The target is the phage gp6-like head-tail connector protein from Eubacteriales.

Target sequence: MRISELEGAYIANYLKLDEPDETVMDELQAMLDAAVSFASGYTGLTESELEEIPEMTIAVLTIIGDMHDNRQFQLDRSAAINRTADMILSMHSVNLI

Starting minibinder sequence: SEKYKELLEELLDKTQDVPSVRKGIIELAKRIEKFRESAKKLLNYAIEKGDPEKLARIAAVVDILMRLFERKLERILEALENQ

Here is the predicted structure of the unmutated complex.
Amino acid sequence: MRISELEGAYIANYLKLDEPDETVMDELQAMLDAAVSFASGYTGLTESELEEIPEMTIAVLTIIGDMHDNRQFQLDRSAAINRTADMILSMHSVNLI
Amino acid sequence: SEKYKELLEELLDKTQDVPSVRKGIIELAKRIEKFRESAKKLLNYAIEKGDPEKLARIAAVVDILMRLFERKLERILEALENQ
């Protein structure tokens, strides 16, 4: 599945949301936009280049899951994103030097 | 004000004689600002809903992501200093 195929219904199902209303769907779209923008900026790849990397969809969904379900807020944690997302982003990052 | 801006200023100062690296830093700065715009929209959406726990969760993740950008800038700066 490619990033461009991520629709609100798929994301809602991934998050186990029951019958999300339009307001929730708009929020999921905003989360998706933020996650894609981060992945693009952090890797140095354009969104079109991210589209060509199937595992990037996993990284994006993982970040969305953290935004939705992040229990680490209660634990005062730690500057780490999910290790799967970190690994995928690191593997595809463009080096400037 | 913010640490990533201070890092960007130092990187731009230290790369005046390395145009290819400087151009990459400018592009990274633009991408960081694009992310910040997207994150601001998301945070404003959460504020309008009046759900303080959700706002705090989103803000915490956004903060983590910004710290990753800052660490990337720090590593570039260290690489330039060590040559």

All structures and outcomes are computed, with a model's assessment of the interface standing in for laboratory measurement.

## Step 1: L28D

L28D ranks far worse than the starting design, which remains the reference. Leu28, in the binder's second helix, only grazes target Gly41, yet with aspartate there the complex cannot be modelled reliably. So light a contact hardly explains the loss. The charge may be poorly tolerated beside the target surface, or leucine may support the binder's own fold.

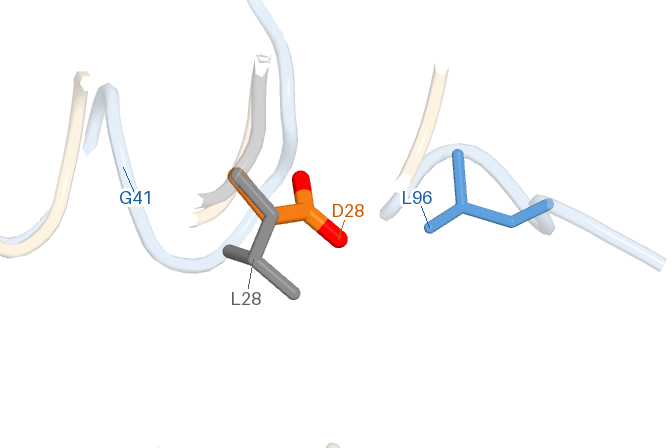
L28D is overlaid on the earlier pose near target Gly41 and Leu96, with the old side chain gray, the new one orange and target residues blue. Throughout, dashed lines are the polar contacts of just the one model drawn; the description keeps to bonds found in a majority of the models.

## Step 2: G24W + K54A + R75D

G24W + K54A + R75D scores below the reference and is dropped. Trp24, in helix 2, rests against target Leu96, which glycine only brushed. In helix 3, Ala54 gives up lysine's salt bridge to target Glu27, and Asp75 loses arginine's faint contact with target Tyr42. Binder Arg31 also loses a hydrogen bond, and binder Ile76 leaves target Ile97. These losses may outweigh the new packing, but the three effects cannot be separated.

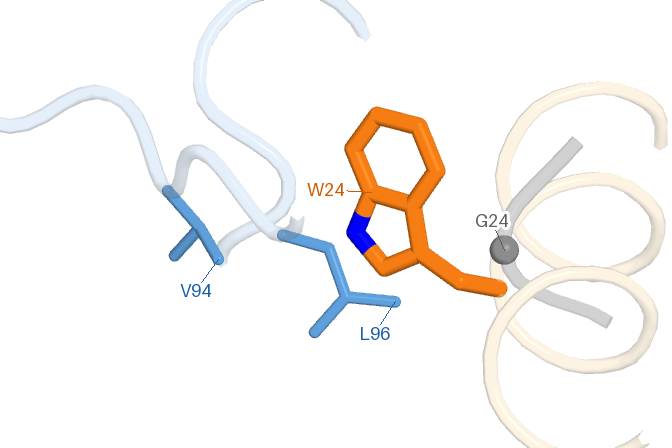
G24W is shown with target Val94 and Leu96.

## Step 3: S38A

S38A leaves predicted affinity essentially unchanged, so the reference keeps Ser38. Serine and alanine at this helix 2 position both lie against target Ala34, suggesting that the hydroxyl contributes little and either small side chain fits.

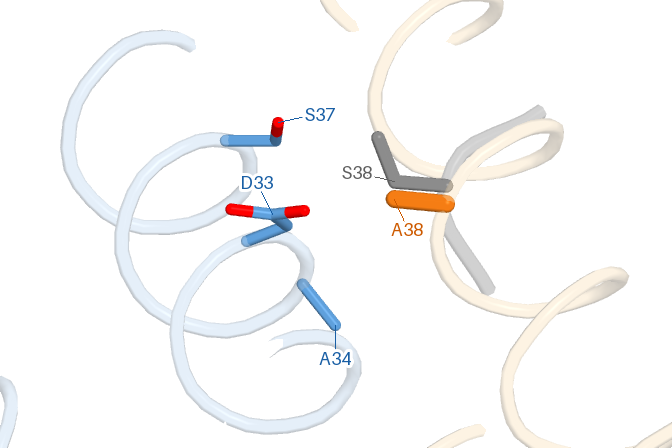
S38A is shown with target Asp33, Ala34 and Ser37.

## Step 4: F35E + L42I + Y45M + K49Q

Predicted affinity decreases sharply with F35E + L42I + Y45M + K49Q, and the set is discarded. In the reference, these helix 2 residues form a long contact strip: Phe35 covers target Ala34, Ser37 and Phe38; Leu42 meets target Ala30, Met31 and Met67; Tyr45 lies on target Asp26; and Lys49 pairs with target Glu27. The variant has no dependable pose. A charge on the largely nonpolar patch under Phe35 is a plausible cause, though any of the four could contribute.

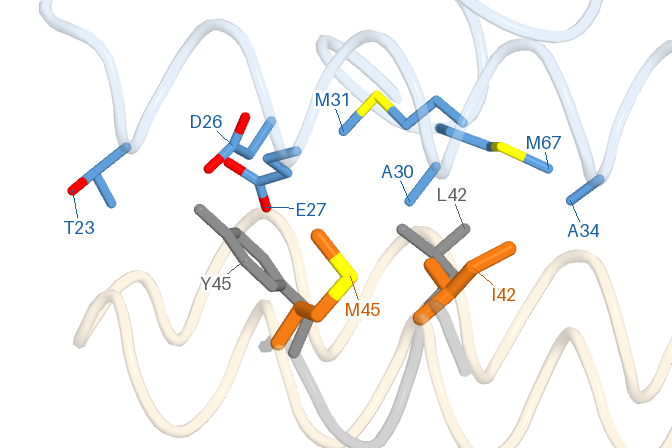
L42I and Y45M are overlaid on the earlier pose near target Asp26, Ala30, Met31 and Met67.

## Step 5: S38M + L42N + L65V

S38M + L42N + L65V also ranks far worse and is set aside, with its placement on the target uncertain. Met38 adds bulk where serine sat against target Ala34, and Asn42 brings a polar amide to a site bordered by two target methionines. Val65, in helix 3, shortens the side chain that reached target Phe38. Crowding, polarity and lost packing are all possible explanations.

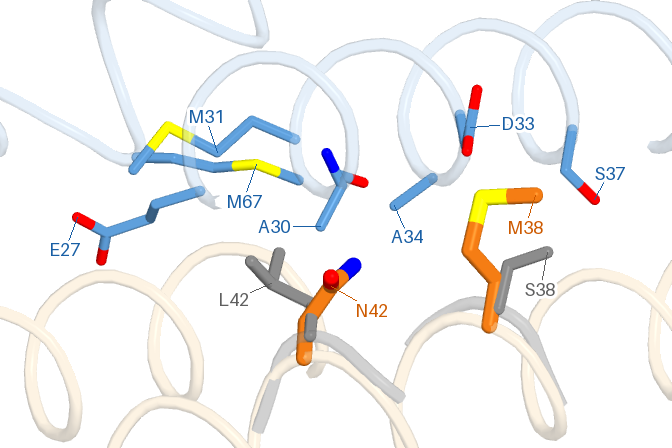
L42N and S38M are overlaid on the earlier pose near target Ala30, Met31, Ala34 and Met67.

## Step 6: F35D + I64L + F69Q + K72H

F35D + I64L + F69Q + K72H is expected to reduce affinity greatly and is not kept. In the reference, binder Phe35 and Phe69 both contact target Phe38, binder Ile64 meets target Ala79 and Ala80, and binder Lys72 hydrogen-bonds to the backbone of target Tyr42. No convincing pose emerges for the variant. Exchanging both aromatic rings for polar groups probably weakens the hydrophobic centre of the interface, although the other two substitutions may share the blame.

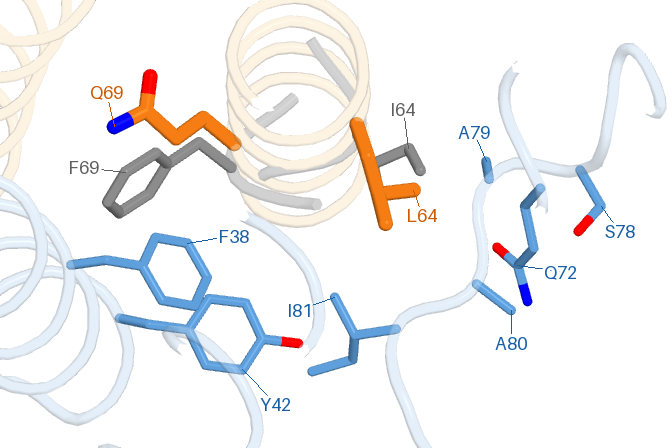
I64L and F69Q are overlaid on the earlier pose near target Phe38, Tyr42, Ala79 and Ala80.

## Step 7: L68M

L68M ranks better and becomes the reference. Like leucine, methionine at this helix 3 position nestles against target Phe38, Tyr42 and Ile81, while binder Arg57 gains packing against target His68. The flexible, unbranched chain may fit the hydrophobic cluster more comfortably, but with its partners unchanged, the contacts offer no firm explanation.

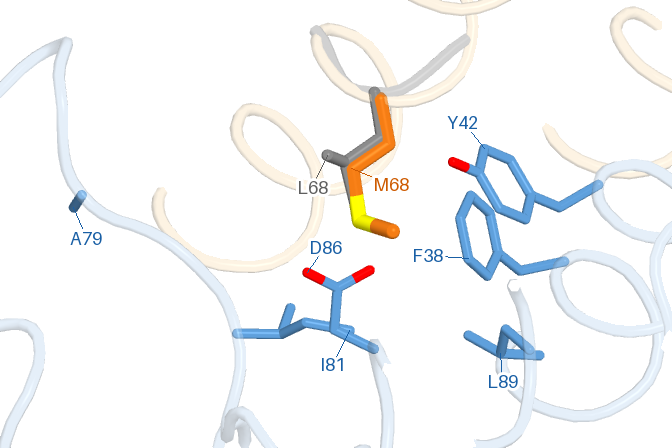
L68M is shown with target Phe38, Tyr42 and Ile81.

## Step 8: L65Y

With L65Y, predicted affinity decreases, so Leu65 stays. Leucine contacts target Phe38. Tyrosine keeps that contact, reaches target Ile63 and Ile81, and hydrogen-bonds to target Asp66. Across the interface, however, binder Arg31 and Phe35 each lose a hydrogen bond, and binder Tyr45 parts from target Ala30. The larger ring may nudge helix 2 out of position, so that local gains carry a greater cost elsewhere.

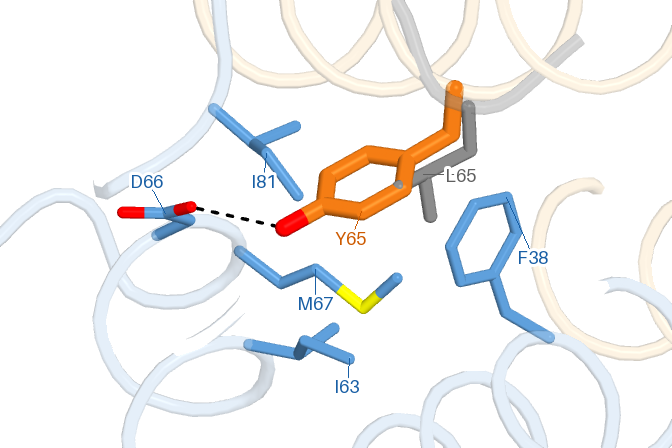
L65Y is shown with target Phe38, Ile63, Asp66 and Ile81.

## Step 9: L43M + Y45L + A46R

L43M + Y45L + A46R scores above the reference, and all three helix 2 substitutions are carried forward. Position 43 has no stable target contact before or after, and Leu45 touches target Asp26 and Ala30 more lightly than tyrosine did. Arg46 forms a salt bridge with target Glu27, which alanine scarcely reached, while binder Lys54 loses its bridge to the same residue. Binder Arg57 shifts its hydrogen bond from the backbone of target His68 to that of Asp66. Arginine may be the better-placed partner for Glu27, but this step does not isolate it.

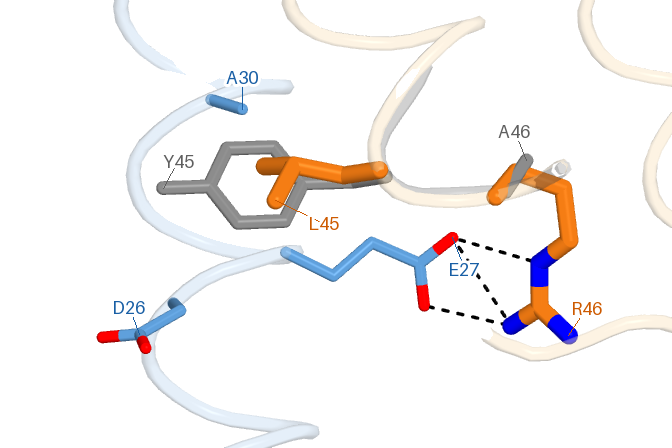
Y45L and A46R are shown with target Asp26, Glu27 and Ala30.

## Step 10: L28F + F35A + S38D

L28F + F35A + S38D scores far below the reference and is abandoned. Phe28 sits more firmly on target Gly41 than leucine did, and Asp38 hydrogen-bonds to target Ser37, though it also lies against the like-charged target Asp33. Ala35 still touches target Ser37 but loses phenylalanine's contacts with target Ala34 and Phe38. The salt bridge from binder Lys34 to target Glu47 disappears too. Lost aromatic packing and charge repulsion could both be responsible.

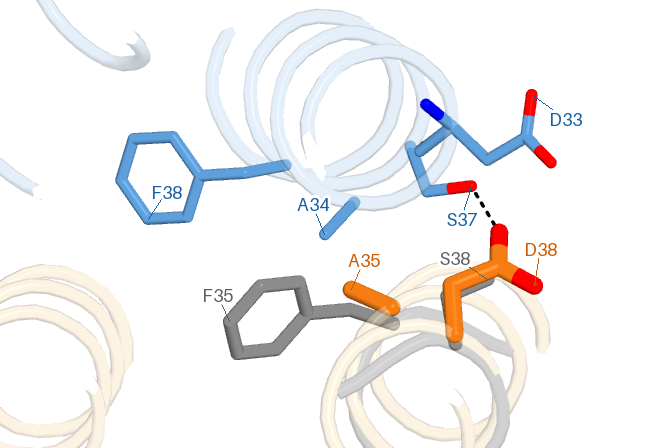
F35A and S38D are shown with target Asp33, Ala34, Ser37 and Phe38.

## Step 11: E10K + G24N + R31N + I58S

E10K + G24N + R31N + I58S is expected to enhance affinity and becomes the reference. Asn24 packs against target Leu96 and hydrogen-bonds to its backbone, where glycine made only a glancing contact. Asn31 gives up arginine's bonds to the backbone of target Ser40, Gly44 and Leu45, instead bonding to the Ser40 side chain and lying against Gly41. Position 10, in helix 1, has no lasting target contact either way, and position 58, in helix 3, remains marginal. Short amides may suit this edge of the site, and binder Leu28 now settles onto target Gly41, but the credit belongs to the set.

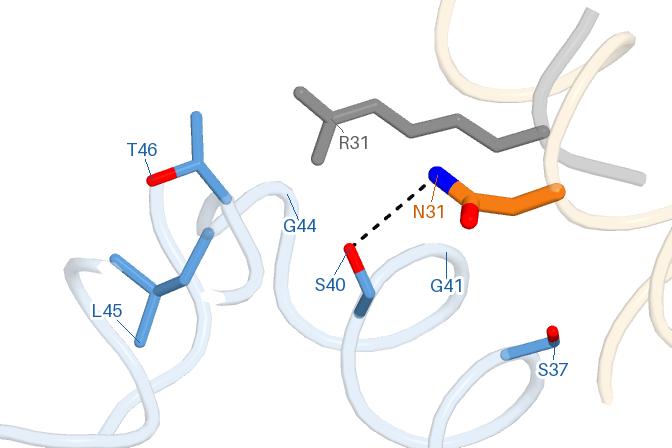
R31N is shown with target Ser40, Gly41, Gly44 and Leu45.

## Step 12: F35M + L42K + K49R + F69W

F35M + L42K + K49R + F69W ranks far worse, leaving the reference as it is. The variant cannot be placed with confidence. Met35 removes a ring from target Ala34 and Phe38, Lys42 puts a charge near target Met31, and Trp69 enlarges a ring that fitted against target Phe38, Gly41 and Tyr42. Lys49 was only peripheral, so disturbed packing at the other three positions seems the likelier cause.

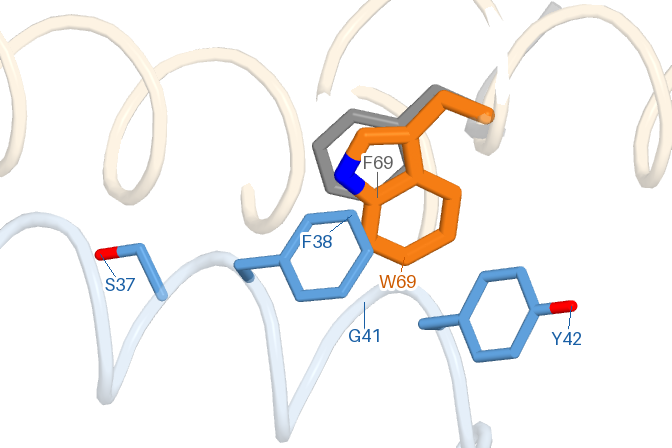
F69W is overlaid on the earlier pose near target Phe38, Gly41 and Tyr42.

## Step 13: R46Y

R46Y is expected to reduce affinity, and Arg46 is retained. In the reference, this arginine pairs with target Glu27 and hydrogen-bonds to the backbone of target Met67 and His68 and to the His68 side chain. Tyrosine merely rests on Glu27. Binder Lys49 picks up a salt bridge to that glutamate, apparently without compensating. This single substitution suggests that arginine is valuable because its charged, multi-donor tip engages two parts of the target at once.

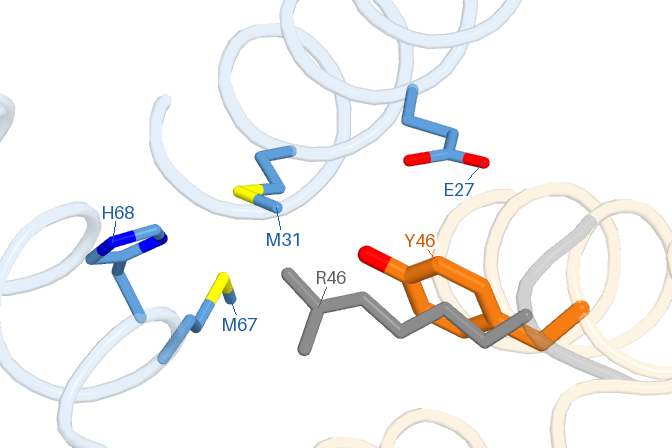
R46Y is shown with target Glu27, Met67 and His68.

## Step 14: M68L

M68L ranks about level with the reference, which keeps Met68. Restoring leucine preserves the contacts with target Phe38, Tyr42 and Ile81. The advantage of methionine in step 7 therefore seems to depend on the surrounding sequence, and here either hydrophobic side chain serves.

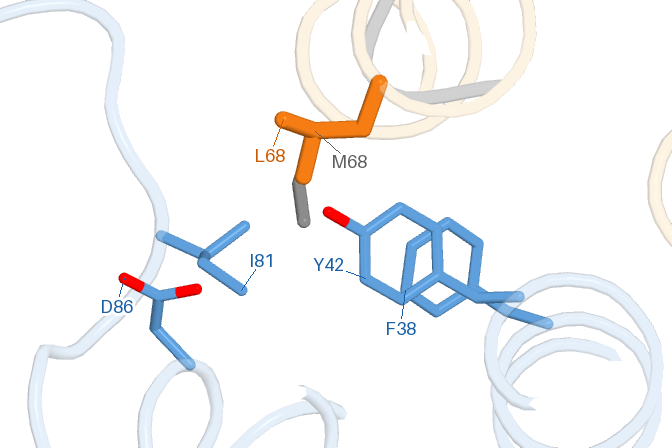
M68L is shown with target Phe38, Tyr42 and Ile81.

## Step 15: K54V

Predicted affinity holds steady with K54V, which is not adopted. Binder Lys54 now only skims target His68 and Asp69, and valine makes no persistent contact. Binder Lys49 gains a salt bridge to target Glu27 without evident benefit. With Arg46 already serving that glutamate, the lysine at position 54 appears dispensable.

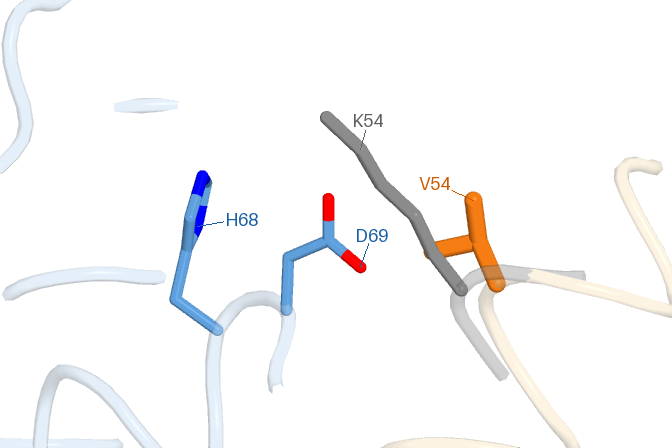
K54V is shown with target His68 and Asp69.

## Step 16: K54Y

K54Y scores about the same as the reference, so Lys54 remains. Tyrosine lies against target Asp69, which lysine hardly reached, and binder Lys49 again pairs with target Glu27. Charged, aliphatic and aromatic side chains thus fare alike at position 54, as might be expected at the rim of an interface.

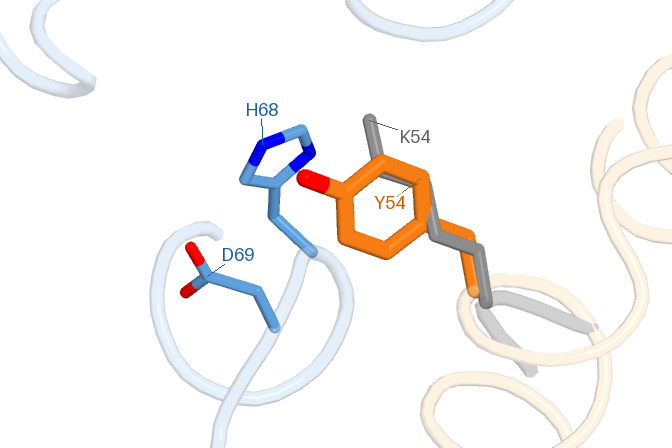
K54Y is shown with target His68 and Asp69.

## The final design and the target's preferences

The best design is the reference from step 11, carrying E10K + G24N + R31N + L43M + Y45L + A46R + I58S + L68M. It ranks far better than the start, and its interface is predicted with confidence.

Final sequence: SEKYKELLEKLLDKTQDVPSVRKNIIELAKNIEKFRESAKKLMNLRIEKGDPEKLARSAAVVDILMRMFERKLERILEALENQ

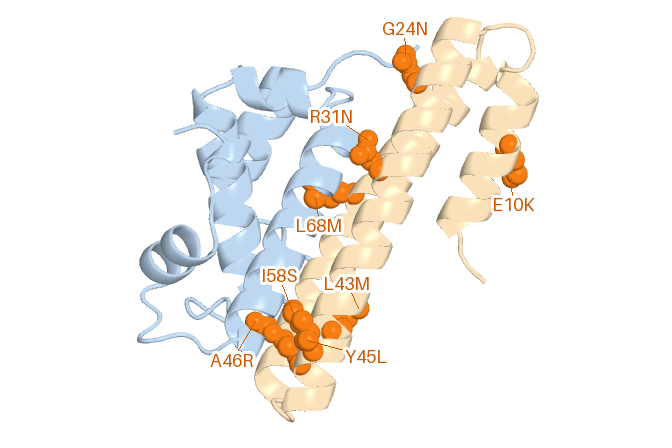
The final complex shows the target in pale blue, the binder in pale orange and the side chains that differ from the start as orange spheres.

The predictions favor a hydrophobic centre built around target Phe38, Tyr42 and Ile81. On the binder, this means phenylalanine at 35 and 69, leucine at 65, and methionine or leucine at 68, with Leu42 against target Met31 nearby. Every variant altering position 35, 42 or 69 ranks far worse, though always with other substitutions present, so their individual importance is inferred.

Around this centre, the predictions favor well-placed polar groups. Binder Arg46, linking target Glu27 to Met67 and His68, has the most direct support. Binder Asn24 and Asn31, which bond to target Leu96 and Ser40, are supported only as part of a set. Serine or alanine suits binder position 38, and position 54 is permissive once Arg46 is present.

The substitutions to avoid, by these predictions, are aspartate at binder position 28 and tyrosine at 46 or 65. Less certainly, so are polar or resized side chains at 35, 42 and 69, and bulk or negative charge at 38. Additional contacts are favored only when the rest of the interface can accommodate them.